A tyrosine in a loop of the target, a DUF86 domain-containing protein from Nitrososphaerota, is the landmark of this site: phenylalanine, isoleucine, alanine and tyrosine side chains of the starting binder gather around it. The binder is an 82-residue minibinder. Every structure and binding outcome here comes from a model that predicts structures, and none is measured.

Target sequence: MVTRTEYLKGMLGQALESCQNIGDLKDKPGDLAVMRQDLLRIRGILQVIVNKINPRDYPDADISGLVSRSRGFLDNYYFEREMDIMEPLYGDDPGRLRHLRFKILEALHDKGLSEKMRDVFSDL

Starting binder: MMKKLVKKFLEVLRSAFKPGDKDEKNLVKFFKFFASIVKKAPRSYVESVVEDLADFIREKLPDQPEKADELEKLLKEILDAA

This is the structural model for those sequences.
Amino acid sequence: MVTRTEYLKGMLGQALESCQNIGDLKDKPGDLAVMRQDLLRIRGILQVIVNKINPRDYPDADISGLVSRSRGFLDNYYFEREMDIMEPLYGDDPGRLRHLRFKILEALHDKGLSEKMRDVFSDL
Amino acid sequence: MMKKLVKKFLEVLRSAFKPGDKDEKNLVKFFKFFASIVKKAPRSYVESVVEDLADFIREKLPDQPEKADELEKLLKEILDAA
């Protein structure tokens, strides 16, 4: 049986790994599918965090900050819909893939979500 | 005002293509995505979407620069009205 803490830390590790995978892409054919897969994994983990993770269970980590930033990313960005539009148009164009990748990374970094995920991961 | 701008954009866009054109359908979908997020999403994200949409419009209307210009102007007006 995985403890509540091990479960959350595992999810954050997987989300951070997906962020790394997106950042490491070289904007080559097939990378839109990779970005989509990693984005969906991140979004699924954030949805669990918002819906299931209680700050009271983790008094030594800033779970409230994690939840609020997770909710912000889920509510304010529409990358999955944007990818659906891109796929039939320019799924393999390096410039458009790079631009989409940078938009996703900016949304994760400039709003403090990825940093908060790392901080909470470290504190658990 | 927002409804009038959206309607005008679609009228101009559709006037630039033959009925049933795939590029028209894709551009309508892209524009409707932009319109659905323009009041909700962070301004910098919406501005990036507008830049991409404007670039795609020009790519698909290389022989109609005046219509591409009009469409881009309407995108900026919609963005400013949001």

That landmark is target Tyr78. Nearby, target helices present a hydrophobic patch (Ile85, Pro88, Leu89, Tyr90) and charged or polar side chains (Arg81, Glu82, Arg96, His99, Lys103). The binder meets them with helix 2, helix 3 and the connecting loop. Each mutant is compared with the parent sequence, meaning the best design up to that point.

## Mutant 1: position 71

Methionine in place of binder Leu71 scores about level with the parent sequence. Neither side chain makes a lasting target contact from this helix 4 position, which probably explains the indifference. Leucine stays.

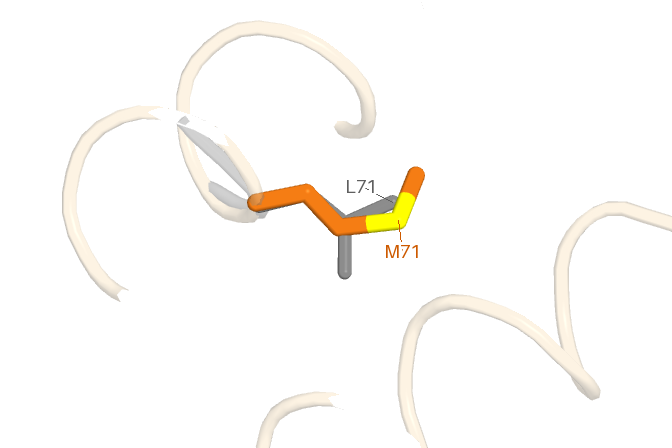
Methionine in place of Leu71, with the old side chain gray and the new one orange; target residues, blue in close-ups, are too distant to appear. Only one of the repeated predictions is pictured each time, with dashes for its possible hydrogen bonds; only those that persist from model to model count as bonds in the text.

## Mutant 2: positions 26 and 29

With lysine in place of Asn26 and glutamate in place of Lys29, both in binder helix 2, computed binding is essentially unchanged. Lys26 rests against target Leu89 as asparagine does, and position 29 only grazes target Ile85 with either charge. These hydrophobic neighbours offer a charge no obvious partner. Neither substitution is kept.

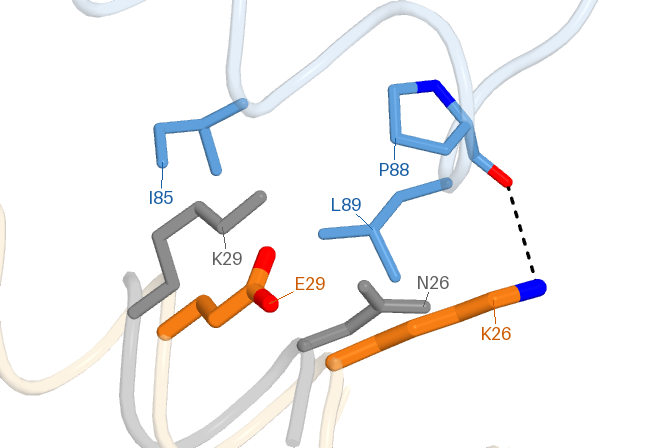
Lysine in place of Asn26 and glutamate in place of Lys29, beside target Ile85, Pro88 and Leu89.

## Mutant 3: position 8

Arginine in place of Lys8, in binder helix 1, ranks about the same as the parent sequence. The positive charge is preserved, and neither residue engages the target consistently. Lysine is retained.

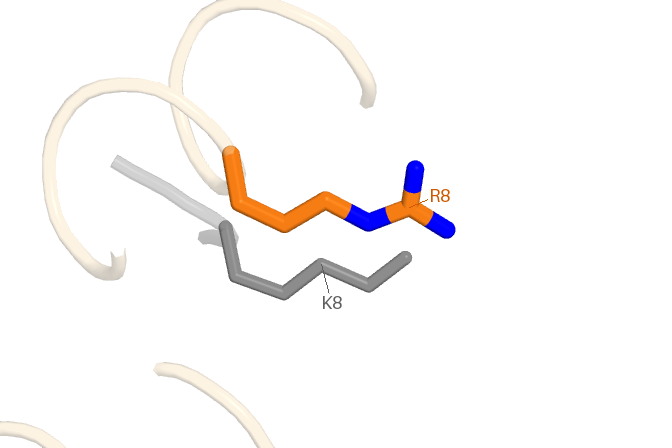
Arginine in place of Lys8, with no target residue near enough to show.

## Mutant 4: positions 37 and 59

Alanine in place of Ile37, together with phenylalanine in place of Glu59, makes a far poorer predicted binder. In the parent sequence, Ile37 of helix 2 lies against target Tyr78, and Glu59 of helix 3 forms a salt bridge with target Arg96. The mutant cannot be placed reliably on the target, so its contacts are unknown. Less hydrophobic cover, the missing charge or both could be responsible, and the pair is dropped.

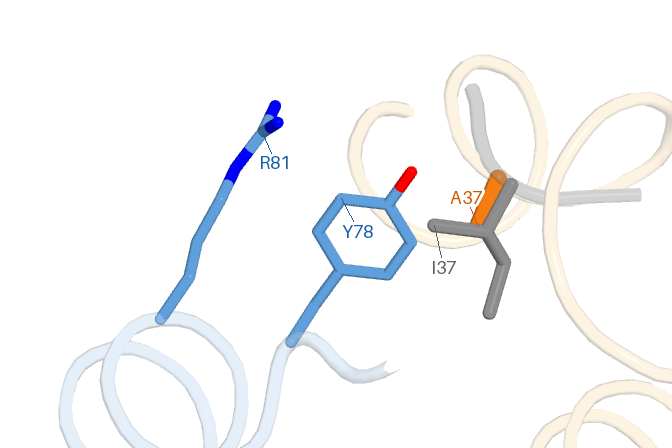
Alanine in place of Ile37, near target Tyr78 and Arg81.

## Mutant 5: positions 33 and 60

The mutant with tyrosine in place of Phe33 and leucine in place of Lys60 scores below the parent sequence. Binder Phe33, in helix 2, sits among target Tyr78, Arg81, Glu82 and Ile85. Tyrosine keeps these neighbours and adds a hydrogen bond to the Tyr78 backbone, but binder Tyr45 loses its packing against Tyr78. In helix 3, Leu60 brushes target Leu89, whereas lysine has no stable contact. The added hydroxyl may disturb the fit around Tyr78, though its effect is not isolated. Both substitutions are discarded.

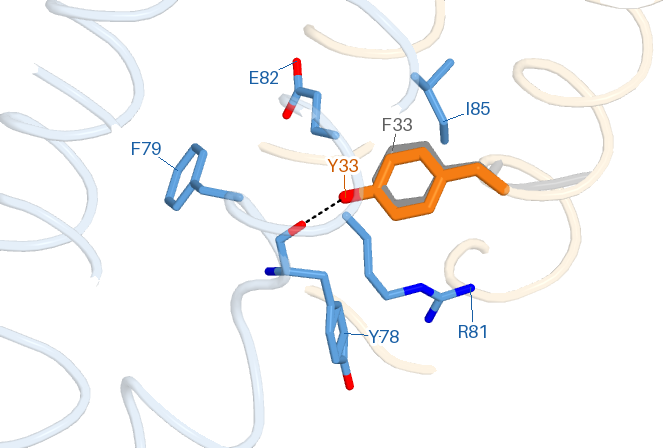
Tyrosine in place of Phe33, among target Tyr78, Phe79, Arg81, Glu82 and Ile85.

## Mutant 6: positions 33 and 48

With histidine in place of Phe33 and glutamate in place of Ser48, computed binding goes down sharply. No dependable arrangement of the complex emerges. In the parent sequence, Ser48 of helix 3 hydrogen-bonds to target His99 and touches target Lys103, and the longer glutamate may not fit there. Equally, histidine may be too small and polar to fill the space Phe33 occupies by target Tyr78 and Ile85. The parent sequence stands.

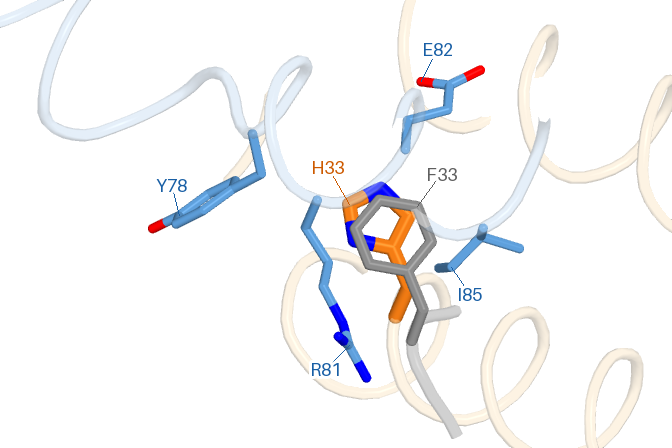
Histidine in place of Phe33, with target Tyr78, Arg81, Glu82 and Ile85.

## Mutant 7: positions 33 and 40

Tyrosine in place of Phe33, now paired with tyrosine in place of Lys40 in the binder loop, ranks worse. Tyr33 again bonds to the backbone of target Tyr78, and binder Tyr45 again loses its packing there. Lys40 lightly touches target Asn76 and Tyr78, while Tyr40 skims only Asn76. Binder Asp52 also gains contact with target Met86.

Neither substitution is kept. Seeing the same disturbance twice casts suspicion on Tyr33, although it is never tested alone. An added hydrogen bond need not improve a design.

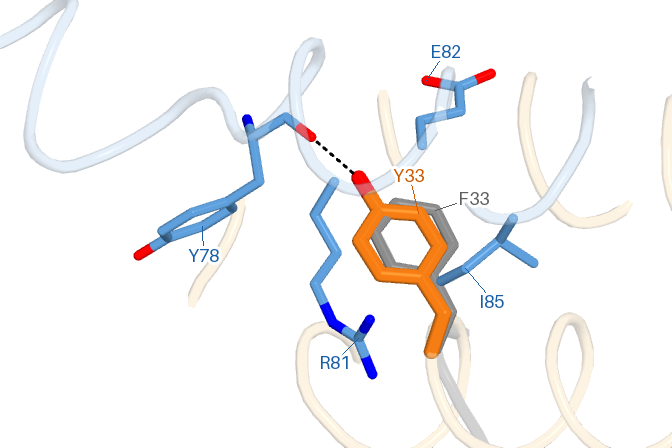
Tyrosine in place of Phe33, surrounded by target Tyr78, Arg81, Glu82 and Ile85.

## Mutant 8: position 37

Methionine in place of Ile37 leaves computed binding about where it is. Both side chains lie against target Tyr78, and binder Phe56 picks up a contact with target Met86 without evident benefit. This helix 2 position seems to accept either a branched or a linear hydrophobic residue of similar size. Isoleucine stays.

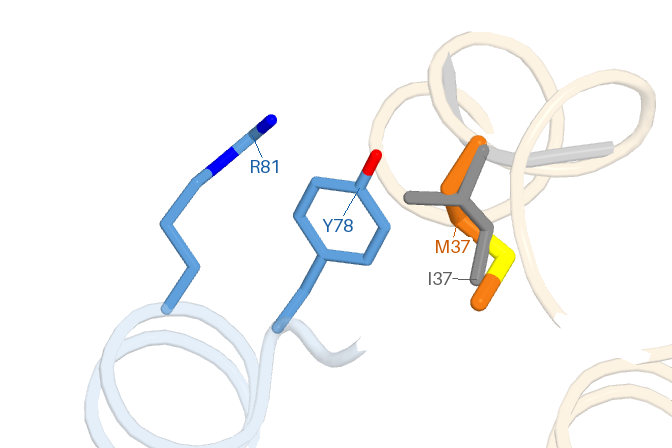
Methionine in place of Ile37, next to target Tyr78 and Arg81.

## Mutant 9: position 26

Leucine in place of Asn26 gives a better predicted binder. From helix 2, asparagine touches target Leu89, while leucine covers both Pro88 and Leu89. A nonpolar side chain plausibly suits this patch, whose side chains offer an amide no hydrogen-bond partner. That reading also fits the lack of gain with lysine in mutant 2. As the only substitution, Leu26 earns the credit and enters the parent sequence.

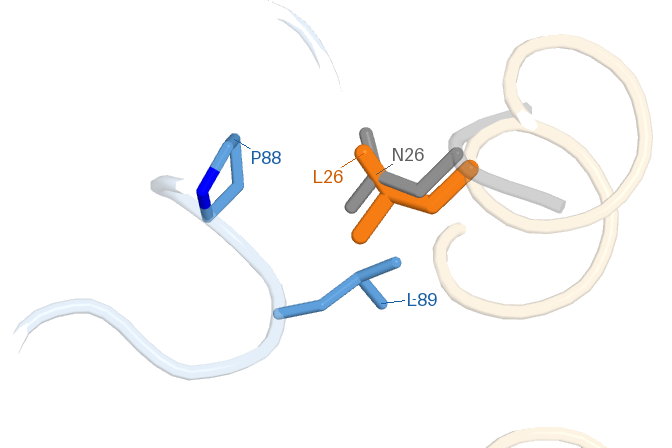
Leucine in place of Asn26, beside target Pro88 and Leu89.

## Mutant 10: positions 30 and 33

Arginine in place of Phe30, combined with isoleucine in place of Phe33, scores far below the parent sequence. Phe30 spans target Ile85, Met86 and Leu89 in the current parent, but arginine reaches only Ile85. Ile33 keeps target Arg81 and gives up Tyr78, Glu82 and Ile85.

The losses spread: binder Leu26 leaves target Pro88, binder Ser36 loses its hydrogen bond to target Arg81, and binder Ala41 leaves target Tyr78, although binder Tyr45 gains packing against target Glu82. One or both phenylalanines probably help seat the whole of helix 2, and both are retained.

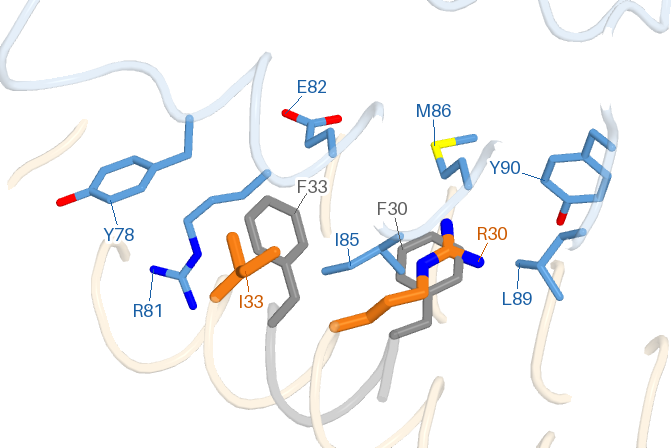
Arginine in place of Phe30 and isoleucine in place of Phe33, facing target Tyr78, Arg81, Glu82, Ile85, Met86, Leu89 and Tyr90.

## Mutant 11: positions 42 and 49

With alanine in place of Pro42 and isoleucine in place of Val49, computed binding goes up. In the binder loop, Pro42 rests on target Asn76 and Tyr77. Alanine keeps Tyr77 and forms a backbone-to-backbone hydrogen bond with Asn76, plausibly through the amide hydrogen that proline lacks. In helix 3, Val49 hardly reaches target Glu82 and Lys103, whereas the larger isoleucine settles against Glu82.

Binder Ser48 switches its hydrogen bond from target His99 to Lys103, and binder Tyr45 loses contact with that lysine. Either substitution could account for the gain, and both are carried forward.

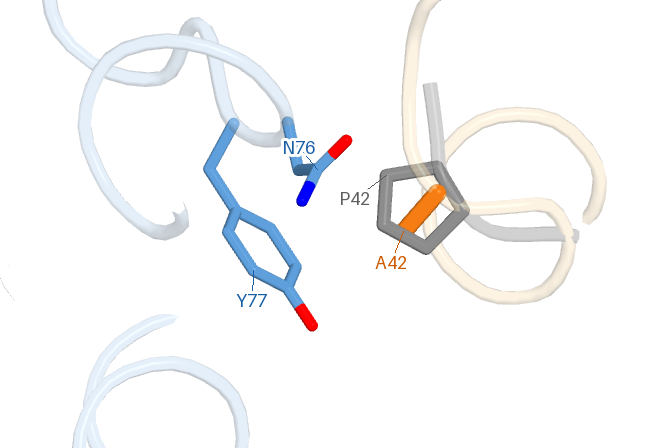
Alanine in place of Pro42, alongside target Asn76 and Tyr77.

## Mutant 12: positions 49 and 60

Aspartate in place of Ile49, with valine in place of Lys60, ranks worse than the parent sequence. Asp49 forms a salt bridge with target Lys103, but it replaces the packing against target Glu82 with a negative charge close to that acid. Val60 loses lysine's faint touch on target Leu89. Binder Ser48 no longer bonds to Lys103, and binder Phe56 leaves target Tyr90. Repulsion and lost packing may outweigh the salt bridge, though valine could contribute too. Neither is adopted.

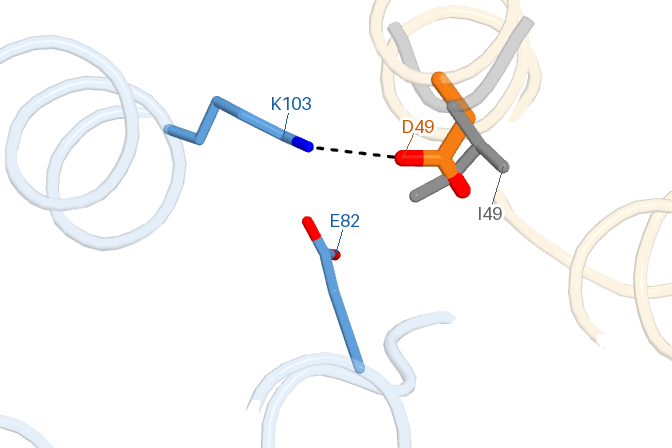
Aspartate in place of Ile49, near target Glu82 and Lys103.

## Mutant 13: positions 42 and 56

The mutant carrying aspartate in place of Ala42 and alanine in place of Phe56 scores above the parent sequence. Asp42 preserves the backbone bond to target Asn76 and the contact with Tyr77, adding packing against Asn76 and a salt bridge to target Lys111. In helix 3, Phe56 contacts target Met86, Leu89, Tyr90 and Arg96, whereas alanine only grazes Tyr90. Meanwhile, binder Lys29, Phe30 and Tyr45 gain packing against target Ile85, Leu89 and Glu82, respectively.

The new charge pair may drive the gain, or removing a bulky ring may let the helices settle. The effects are not separated, and both substitutions join the parent sequence.

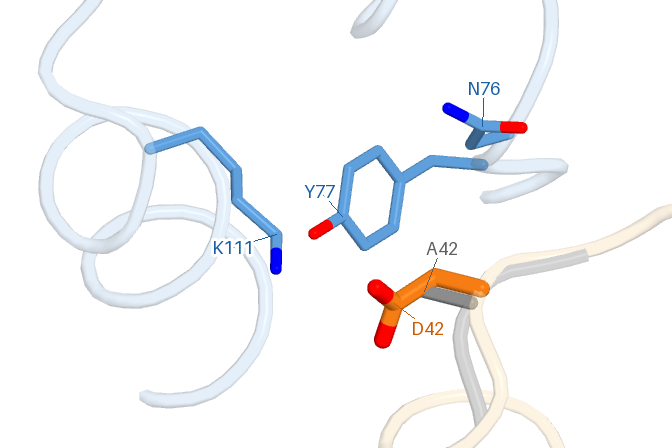
Aspartate in place of Ala42, with target Asn76, Tyr77 and Lys111.

## Mutant 14: positions 45 and 55

Isoleucine in place of Tyr45 and lysine in place of Asp55, both in binder helix 3, yield a much poorer predicted binder. Its position on the target is too uncertain for contacts to be read. In the parent sequence, Tyr45 nestles among target Tyr77, Tyr78, Phe79 and Glu82, hydrogen-bonding to Glu82 and the Tyr78 backbone. Isoleucine has neither the ring nor the hydroxyl for that role. Asp55 only brushes target Arg96, but a lysine there might be repelled. Both substitutions are dropped.

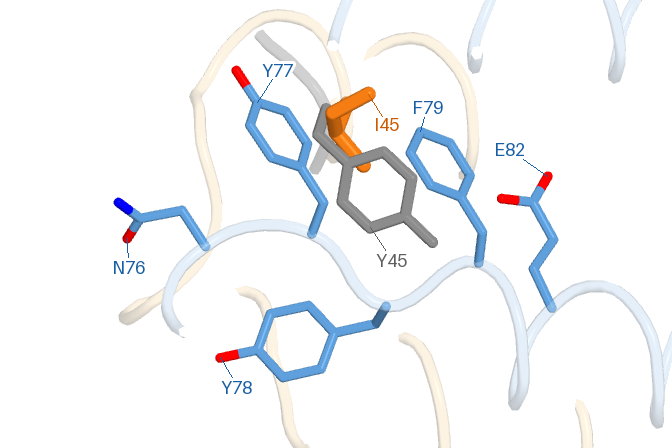
Isoleucine in place of Tyr45, among target Asn76, Tyr77, Tyr78, Phe79 and Glu82.

## Mutant 15: positions 26 and 42

Asparagine in place of Leu26 and proline in place of Asp42 restore two starting residues, and computed binding goes down steeply. Proline still touches target Asn76 and Tyr77 but lacks the backbone hydrogen bond and the salt bridge to target Lys111. Asn26 contacts target Pro88 and Leu89 just as leucine does, suggesting that leucine's earlier advantage lies in its hydrophobicity more than its reach.

Binder Lys29 and Tyr45 also lose packing against target Ile85 and Glu82, respectively, and binder Glu59 loses a hydrogen bond to target Tyr90. Leu26 and Asp42 stay.

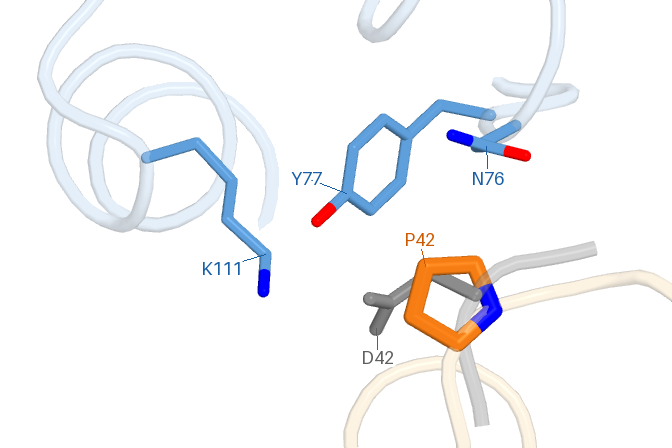
Proline in place of Asp42, beside target Asn76, Tyr77 and Lys111.

## Mutant 16: positions 45 and 48

Isoleucine in place of Tyr45, this time with aspartate in place of Ser48, ranks far worse. Ile45 touches target Asn76 and Tyr77, losing tyrosine's hold on Tyr78, Phe79 and Glu82. Asp48 turns serine's hydrogen bond with target Lys103 into a salt bridge, but binder Asp42 loses its backbone bond and its packing at Asn76 and Tyr77. Tyr45 thus appears to support the neighbouring loop, although neither Ile45 mutant isolates its role. The pair is not kept.

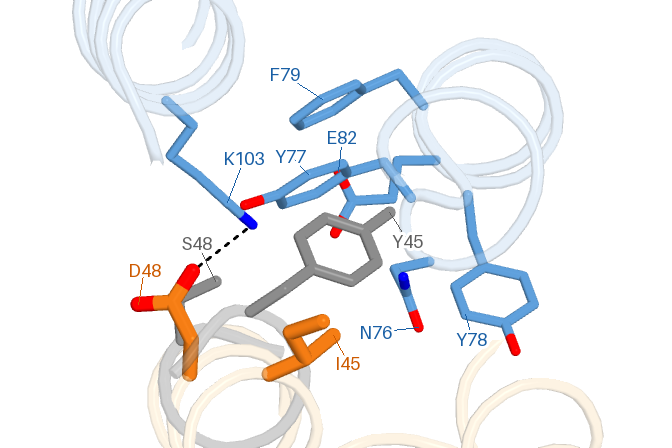
Isoleucine in place of Tyr45 and aspartate in place of Ser48, with target Asn76, Tyr77, Tyr78, Phe79, Glu82 and Lys103.

## What the predictions favor

The best design overall is mutant 13: MMKKLVKKFLEVLRSAFKPGDKDEKLLVKFFKFFASIVKKADRSYVESIVEDLADAIREKLPDQPEKADELEKLLKEILDAA

It differs from the start by Leu26, Asp42, Ile49 and Ala56. It ranks far better than the starting binder, and its interface is predicted with confidence.

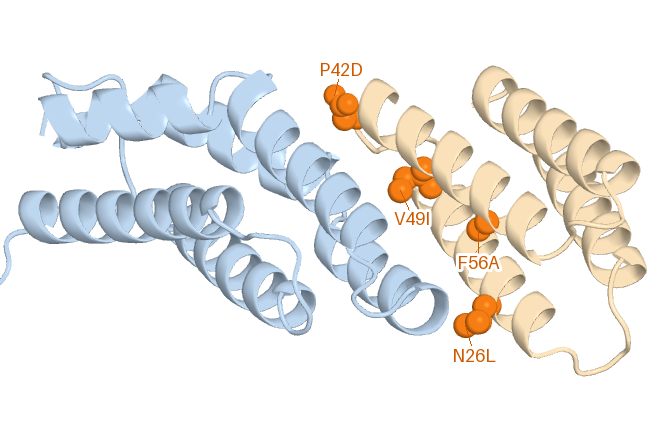
The whole final complex, with the target pale blue, the binder pale orange and the side chains that differ from the start as orange spheres.

The predictions favor an aromatic core on the binder: Phe33 and Tyr45 around target Tyr78 and Glu82, and Phe30 on target Ile85 and Leu89. Every mutant replacing one of them ranks worse, though always alongside a second substitution. Around this core they favor aliphatic side chains, with leucine at 26 for target Pro88 and Leu89, isoleucine or methionine at 37 for target Tyr78, and probably isoleucine at 49. A large ring at 56 is dispensable, at least in company with Asp42.

At binder position 42, the modelled preference is for a free backbone amide toward target Asn76 and an acidic side chain toward target Lys111. The best design also keeps polar links from binder Ser36 to target Arg81, from binder Ser48 and Asp52 to target Lys103, and from binder Glu59 to target Tyr90 and Arg96.

On the evidence of paired substitutions, the predictions disfavor proline at 42, an acid at 49 beside target Glu82, a more polar ring at 33, and giving up core packing, even when a new hydrogen bond or salt bridge comes in exchange.